Biochemist: The target is a beta/gamma crystallin domain-containing protein from Actinomycetes, or possibly one domain of it.

Target sequence: MLATVGITAALLVGGSTSANAINRWSCGSQYLNLVSTSTTCWANAGYASVTLYGVYSISSGNNAGYVQGSNGTTYFSKWQAKSIPTQTISGIRIY

Starting binder, a 78-residue helical minibinder: SNFRRFRDRFMNRLERYSRRISPRYQRIFDNRMEMFENLMDRLEAAGGAAAAEIRRQLERLMREMEDDFDDFMRELRQ

Structure prediction before any mutation:
């Protein structure tokens, strides 16, 4: 079973207006990587409410957007790697 | 390209003002950025007349985004 976070997918279906809902995904260089001791990876346009502790780096892959965190909102372009102050991420936007 | 340079400057401005962007303007900017990235992807794959049309759409979108940001700044000053 390669199922990721089914809870996130169910919640996003109700609130998403895109053809695909943003969802937790397998990691890979083409996906959005929110790097911590427990790195999470994300794909598809949309917005997700999350609680991701200890995030200190963003590797955006083929995605542009922003993350909302305890230290503010950080915007990212495609194929970008950004260091951020270690923080809790509460929201993810992929365009 | 001038489109990528514009996008980078625009995102830097959004980041700078991010704590003051209202939910309404956040939706406006999100929609504009989504359209911008879609057009950039299409431009990358296009040639000839199709690319020329996409460039015209990006130029129009850039003007709309500047107008949106000006409107946002006017609201902040009130």
């Amino acid at each position: 079973m390669l199922a990721t976070v089914g809870i996130t997918a169910a919640l996003l279906v109700g609130g998403s207006t895109s053809a695909n809902a943003i969802n937790r995904w397998s990691c890979g260089s083409q996906y959005l990587n929110l790097v911590s001791t427990s790195t999470t990876c994300w794909a598809n346009a949309g917005y997700a409410s999350v609680t991701l502790y200890g995030v200190y780096s963003i590797s955006s892959g083929n995605n542009a957007g922003y993350v909302q965190g305890s230290n503010g909102t950080t915007y990212f372009s495609k194929w970008q790697a950004k260091s951020i102050p270690t923080q809790t991420i509460s929201g993810i936007r992929i365009y | 390209s001038n489109f990528r340079r514009f996008r980078d400057r625009f995102m830097n401005r959004l980041e700078r003002y991010s704590r003051r962007i209202s939910p309404r303007y956040q939706r406006i900017f999100d929609n504009r950025m989504e359209m911008f990235e879609n057009l950039m992807d299409r431009l990358e794959a296009a040639g000839g007349a199709a690319a020329a049309e996409i460039r015209r759409q990006l130029e129009r979108l850039m003007r709309e985004m500047e107008d949106d940001f000006d409107d946002f700044m006017r609201e902040l000053r009130q």

Where is the site?

Structural biologist: On the target's strands and neighbouring loops. It includes the aromatic Tyr66, Tyr75, Phe76 and Tyr95, and the positively charged Lys78, Lys82 and Arg93. Every structure and binding outcome here is computed, not measured.

Biochemist: Each round swaps binder residues in the baseline, the best design so far. Does Ser18Asn make the association less stable?

Structural biologist: Yes, it is predicted to be less stable. Ser18, in a loop, only grazes the target's Thr73 and Tyr75. Asparagine rests against Thr73 and hydrogen-bonds to its backbone, so the contacts don't explain the decline.

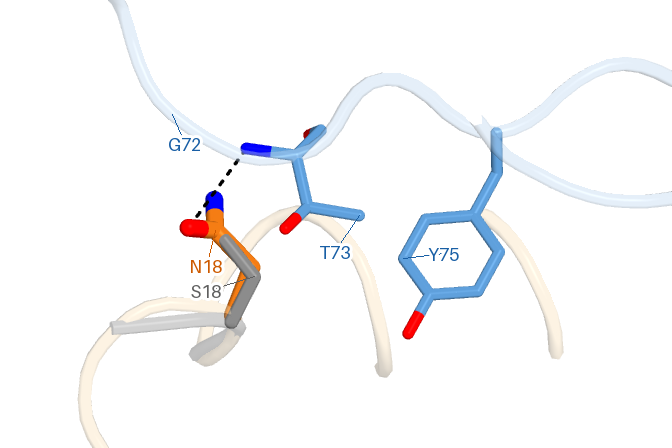
Ser18Asn near target Gly72, Thr73 and Tyr75, with the old side chain gray, the new one orange and target residues blue. The close-ups each come from a single predicted structure, whose polar contacts are dashed; the text goes by what most predictions agree on, which may be fewer bonds.

Biochemist: What do Glu15Lys, Arg19Leu and Glu34His together do to affinity?

Structural biologist: They sharply reduce predicted affinity. In helix 1, Glu15 hydrogen-bonds to the target's Tyr75 backbone and forms a salt bridge with its Lys82. Lysine loses both and brings like charges together. Leu19 drops the loop's hydrogen bond to the target's Asn71 backbone, while His34 keeps touching Tyr95. Repulsion plausibly contributes, but no swap is isolated.

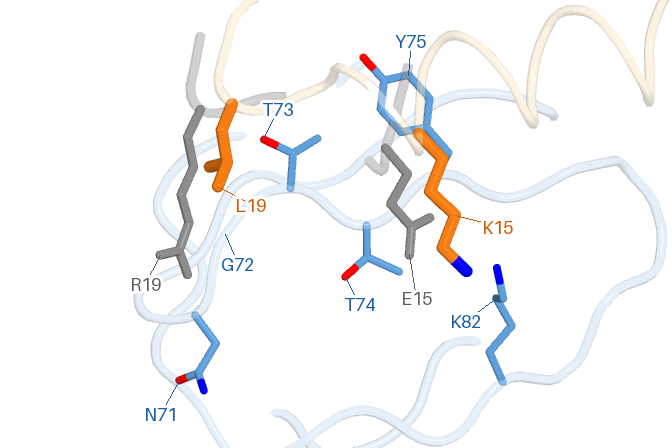
Glu15Lys and Arg19Leu beside target Asn71, Tyr75 and Lys82.

Biochemist: Is Arg19Gln with Met33Phe and Glu34Pro an improvement?

Structural biologist: No, a predicted step backward. Gln19 lies against target Gly72 instead of bonding to Asn71. Positions 33 and 34 still touch target Tyr95, and binder Ser18 gains a bond to the target's Thr73 backbone. The lost bond or a proline straining helix 2 could be responsible.

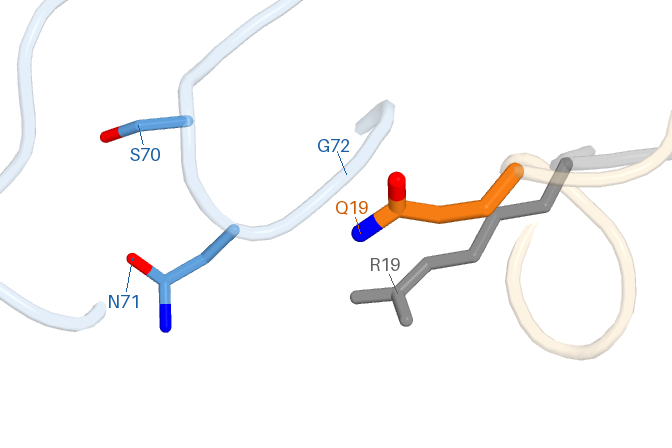
Arg19Gln near target Ser70, Asn71 and Gly72.

Biochemist: With Leu14Tyr, Ile21Pro and Glu34Arg, is binding increased, decreased or unchanged?

Structural biologist: Greatly decreased in the prediction, with no reliable placement of the binder. In the baseline, Leu14 rests on target Tyr75, the loop's Ile21 brushes it, and Glu34 meets target Tyr95. Tyrosine may be too bulky at 14, though the swaps can't be separated.

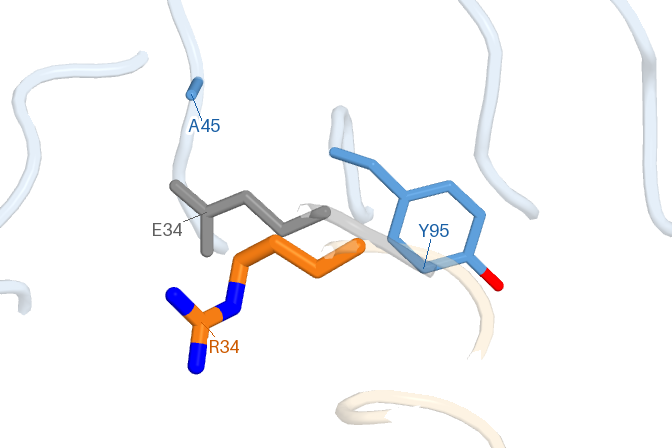
Glu34Arg near target Ala45 and Tyr95.

Biochemist: Does Leu14Tyr with Glu37Tyr and Asp41Leu give a stronger binder or a weaker one?

Structural biologist: A much weaker one is expected, and its position is uncertain. Besides altering Leu14, this replaces two acids in helix 2: Glu37, which lies against target Ala64 and Tyr95, and Asp41, which pairs with target Lys78. Neither replacement can complement that lysine's charge.

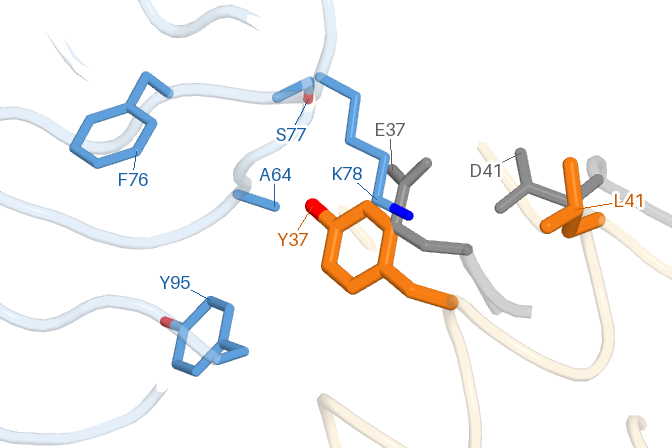
Glu37Tyr and Asp41Leu near target Ala64, Lys78 and Tyr95.

Biochemist: How does Leu14Asn with Glu15Ser and Arg19Asp stack up against the baseline?

Structural biologist: Far behind in predicted binding, without a dependable docked arrangement. The original residues contact the target's Tyr75, Lys82 and Asn71. Shorter, polar replacements may leave too little to hold that edge.

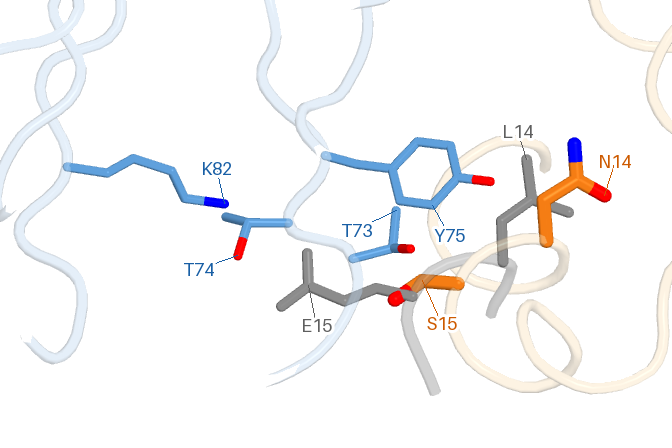
Glu15Ser and Leu14Asn near target Thr73, Tyr75 and Lys82.

Biochemist: Does Glu37Asp alone destabilize the association?

Structural biologist: Yes, the modelled association is far less stable. Aspartate keeps the charge but is one methylene shorter, and it hardly reaches target Ala64 and Tyr95. Binder Ser18 gains contact with target Thr73, but the hydrogen bonds from Asp8 to target Ser77 and from Glu15 to target Tyr75 disappear. Reach seems to matter at 37.

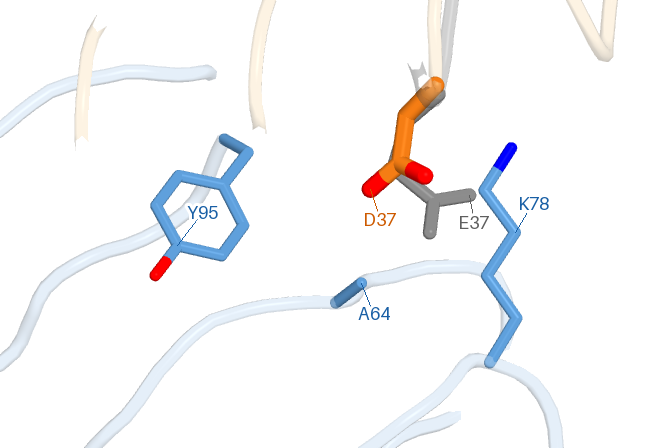
Glu37Asp beside target Ala64, Lys78 and Tyr95.

Biochemist: What does Glu15Gln do to affinity?

Structural biologist: It raises predicted affinity, so this becomes the baseline. Glutamine gives up the salt bridge to target Lys82 but still lies against Tyr75, and now hydrogen-bonds to the backbones of both Thr73 and Tyr75. An amide can donate as well as accept, which probably suits the exposed strand. Binder Met11 also gains contact with target Tyr95, while Asp8 loses its bond to Ser77.

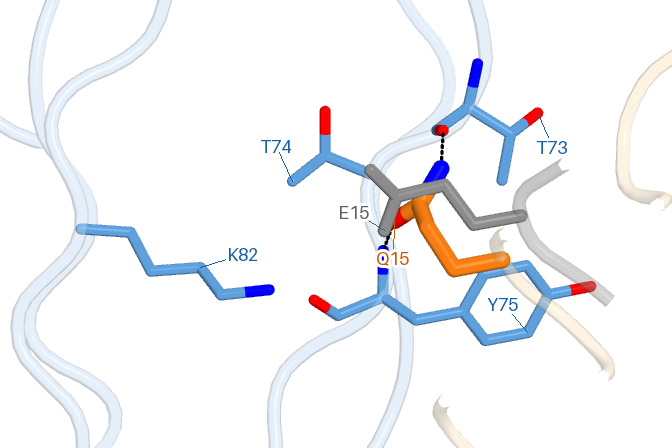
Glu15Gln beside target Thr73, Tyr75 and Lys82.

Biochemist: Is Asn31Gln an improvement on that?

Structural biologist: No, it is predicted to be on par, and Asn31 stays. Neither amide makes a lasting target contact from this spot on helix 2.

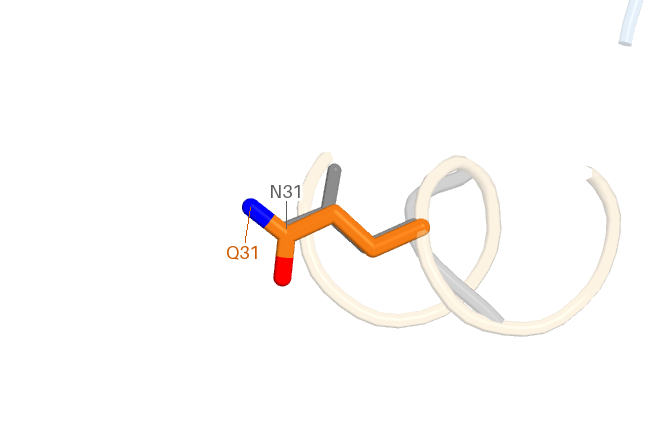
Asn31Gln, with no target residue close enough to draw.

Biochemist: How would you classify the effect of Asp8Glu on binding?

Structural biologist: Essentially unchanged in the prediction, so Asp8 stays. In this baseline it only skims target Ser77 from helix 1, and glutamate finds no steady partner, so little is lost.

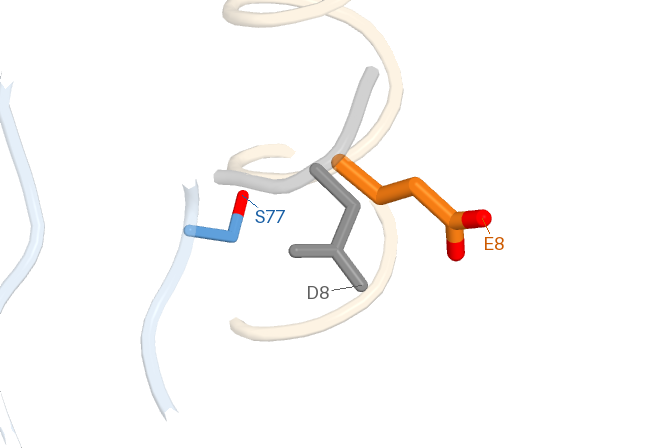
Asp8Glu near target Ser77.

Biochemist: Is the Asp30Trp variant stronger or weaker?

Structural biologist: Much weaker by prediction, with no trustworthy binding position. From helix 2, Asp30 hydrogen-bonds to target Tyr66 and forms a salt bridge with Arg93, fitting against both. Tryptophan removes the charge and probably crowds them.

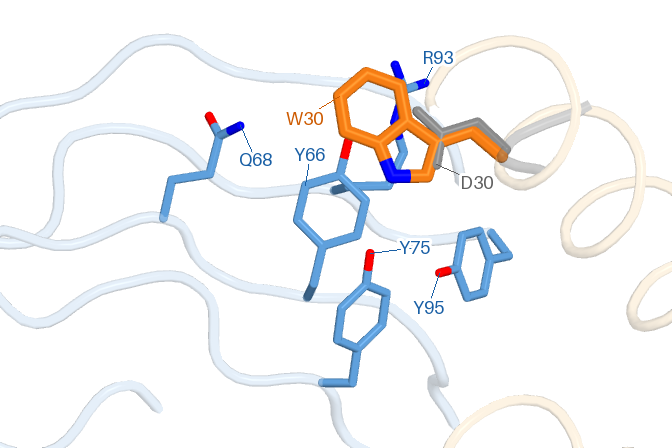
Asp30Trp overlaid on the earlier design's pose, near target Tyr66, Arg93 and Tyr95.

Biochemist: Where does Leu14Pro stand against the baseline?

Structural biologist: Far behind in computed binding, and the binder can't be placed confidently. Leucine offers a hydrophobic surface to target Tyr75. Proline offers less and lacks the backbone NH a helix needs, so both packing and helix 1 may suffer.

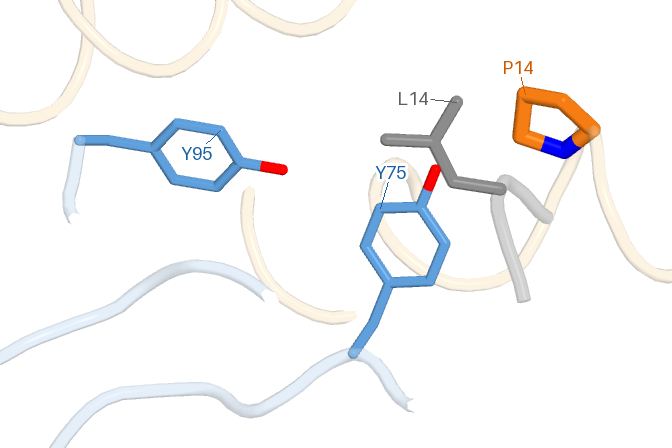
Leu14Pro overlaid on the earlier design's pose, near target Tyr75 and Tyr95.

Biochemist: Do Arg5Glu, Gln15Asp and Glu37Asp make the association less stable?

Structural biologist: Yes, far less stable in the model, with no settled pose. Arg5 has no regular target contact, but Gln15 bonds to the target's backbone, and Glu37 in this baseline touches target Ala64 and pairs with Lys78. Both get shortened, and Glu37Asp has already done badly alone.

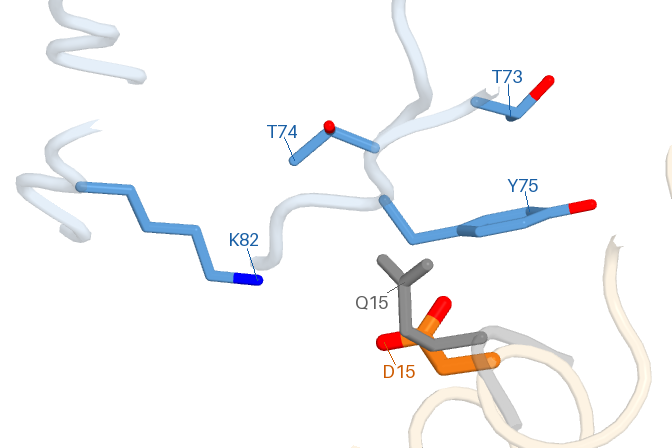
Gln15Asp overlaid on the earlier design's pose, near target Thr73, Tyr75 and Lys82.

Biochemist: What happens to affinity with Arg4Glu?

Structural biologist: Predicted affinity rises, and Glu4 joins Gln15 in the baseline. Neither residue at this helix 1 position steadily touches the target. Elsewhere, Asp8 regains its bond to target Ser77, Met11 reaches target Gly65, and Arg7 meets target Lys78 despite their like charges. Asp30 and Glu37 lose packing against target Arg93 and Ala64, respectively. Less positive charge may suit this basic site, but that is inference.

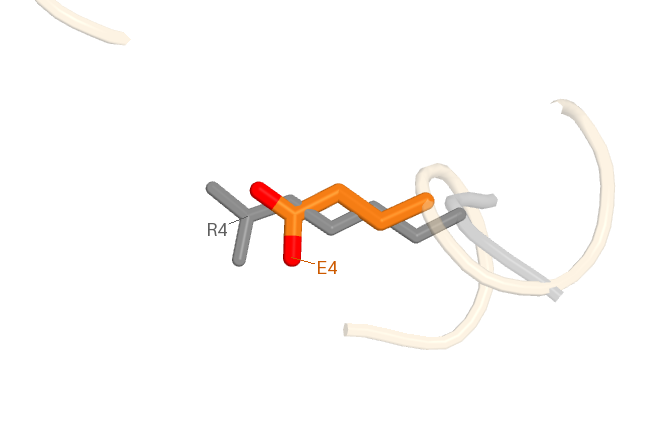
Arg4Glu, with no target residue near enough to show.

Biochemist: Do Arg7Tyr, Asp8Tyr and Asp30Trp improve on it?

Structural biologist: No, they are a large predicted step backward, leaving the pose unresolved. Aromatics replace the residues meeting target Lys78 and Ser77, along with Asp30, which now bonds to target Tyr66, Tyr95 and Arg93. Asp30Trp was damaging alone, so this says little about the tyrosines.

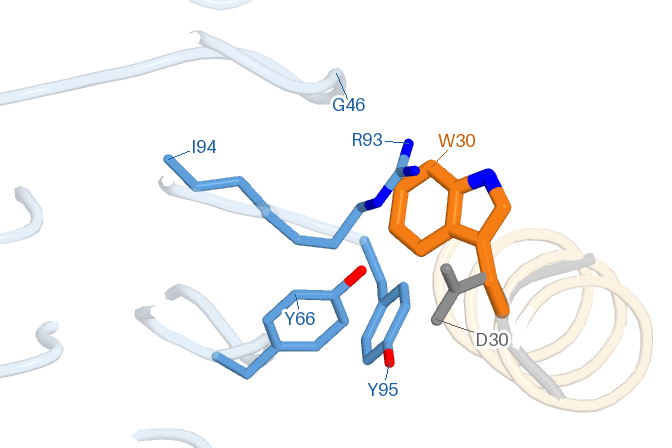
Asp30Trp overlaid on the earlier design's pose, near target Tyr66, Arg93, Ile94 and Tyr95.

Biochemist: Do Ile21Ala, Met33Glu and Glu34Ala increase binding, decrease it or leave it unchanged?

Structural biologist: Predicted binding decreases greatly, and no convincing pose emerges. Ile21 and Glu34 make only glancing contacts, whereas Met33 sits against target Tyr95. Putting a charge against that ring is a plausible cause, though it isn't tested alone.

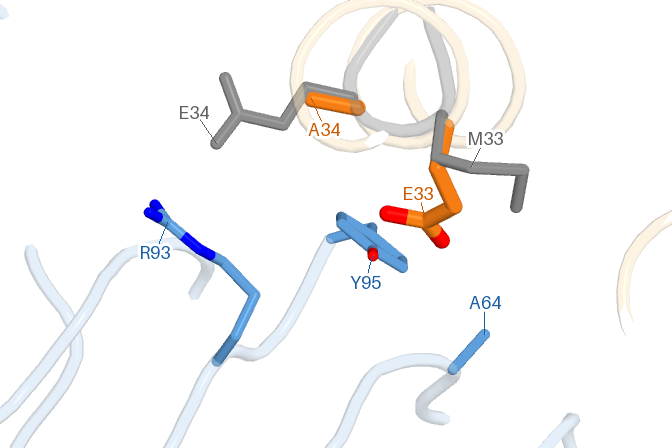
Met33Glu and Glu34Ala overlaid on the earlier design's pose, near target Ala64, Arg93 and Tyr95.

Biochemist: Which describes Gln15Leu with Asp30Glu and Asp41His, stronger or weaker?

Structural biologist: Far weaker, as modelled, with the binder's placement in doubt. Leucine's side chain can't make Gln15's hydrogen bonds, the longer glutamate may misfit Asp30's network, and histidine removes an acid paired with target Lys78. Any of these could contribute.

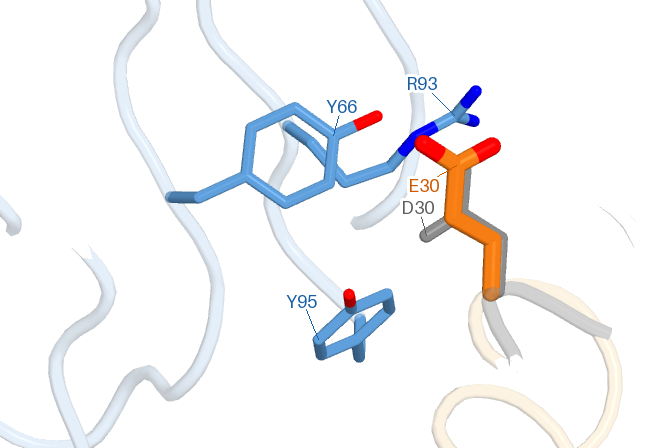
Asp30Glu overlaid on the earlier design's pose, near target Tyr66, Arg93 and Tyr95.

Biochemist: How does Asn2Met with Asn38Val and Met73Glu compare with the baseline?

Structural biologist: It comes out ahead in predicted binding, and all three are kept. They lie in helices 1, 2 and 3, respectively, with no sustained target contact before or after. Binder Met11 adds contacts with target Phe76 and Ser77, while Asp41 loses its salt bridge to Lys78. The effect seems indirect and can't be assigned to one swap.

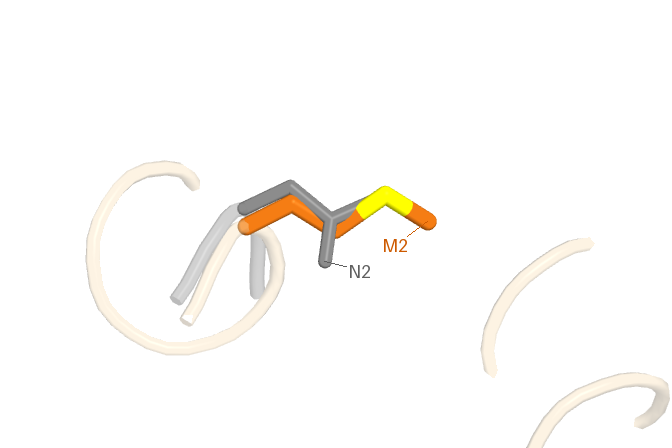
Asn2Met, with no target residue within drawing range.

Biochemist: Which design is best overall?

Structural biologist: That one, carrying Asn2Met, Arg4Glu, Glu15Gln, Asn38Val and Met73Glu. It is predicted to bind far better than the start, with a confidently modelled interface.

Final sequence: SMFERFRDRFMNRLQRYSRRISPRYQRIFDNRMEMFEVLMDRLEAAGGAAAAEIRRQLERLMREMEDDFDDFERELRQ

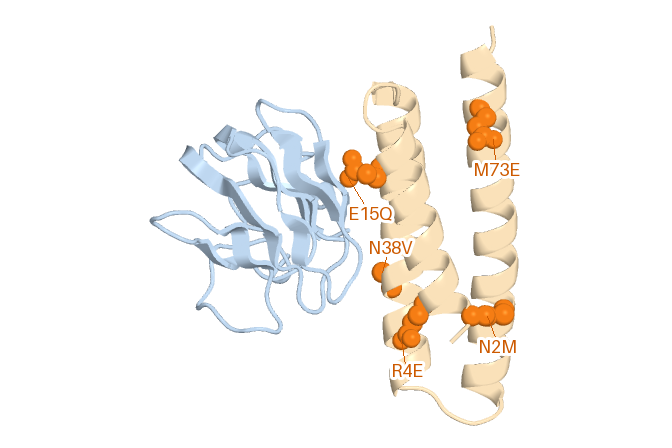
The whole final complex, with the target pale blue, the binder pale orange and side chains that differ from the start as orange spheres.

Biochemist: So what does this target want from a binder?

Structural biologist: The predictions favor hydrophobic side chains against its exposed tyrosines: Met11 spanning target Tyr75, Phe76 and Tyr95, Leu14 on Tyr75, and Met33 on Tyr95. Around these, they favor hydrogen-bonding groups, especially a neutral amide at 15 for the target's Thr73 and Tyr75 backbone. The model also has Arg19 bonding to target Asn71, Gln26 to Tyr75 and Asp8 to Ser77. The acids favored are a compact Asp30 for target Tyr66, Tyr95 and Arg93, and a longer Glu37 reaching Tyr95 and Lys78. Positions outside the interface, such as 4, can help too.

The predictions argue against proline at 14, tryptophan at 30, aspartate at 37 and asparagine at 18. Lysine at 15 and a charge at 33 are also suspect, though only from combined swaps.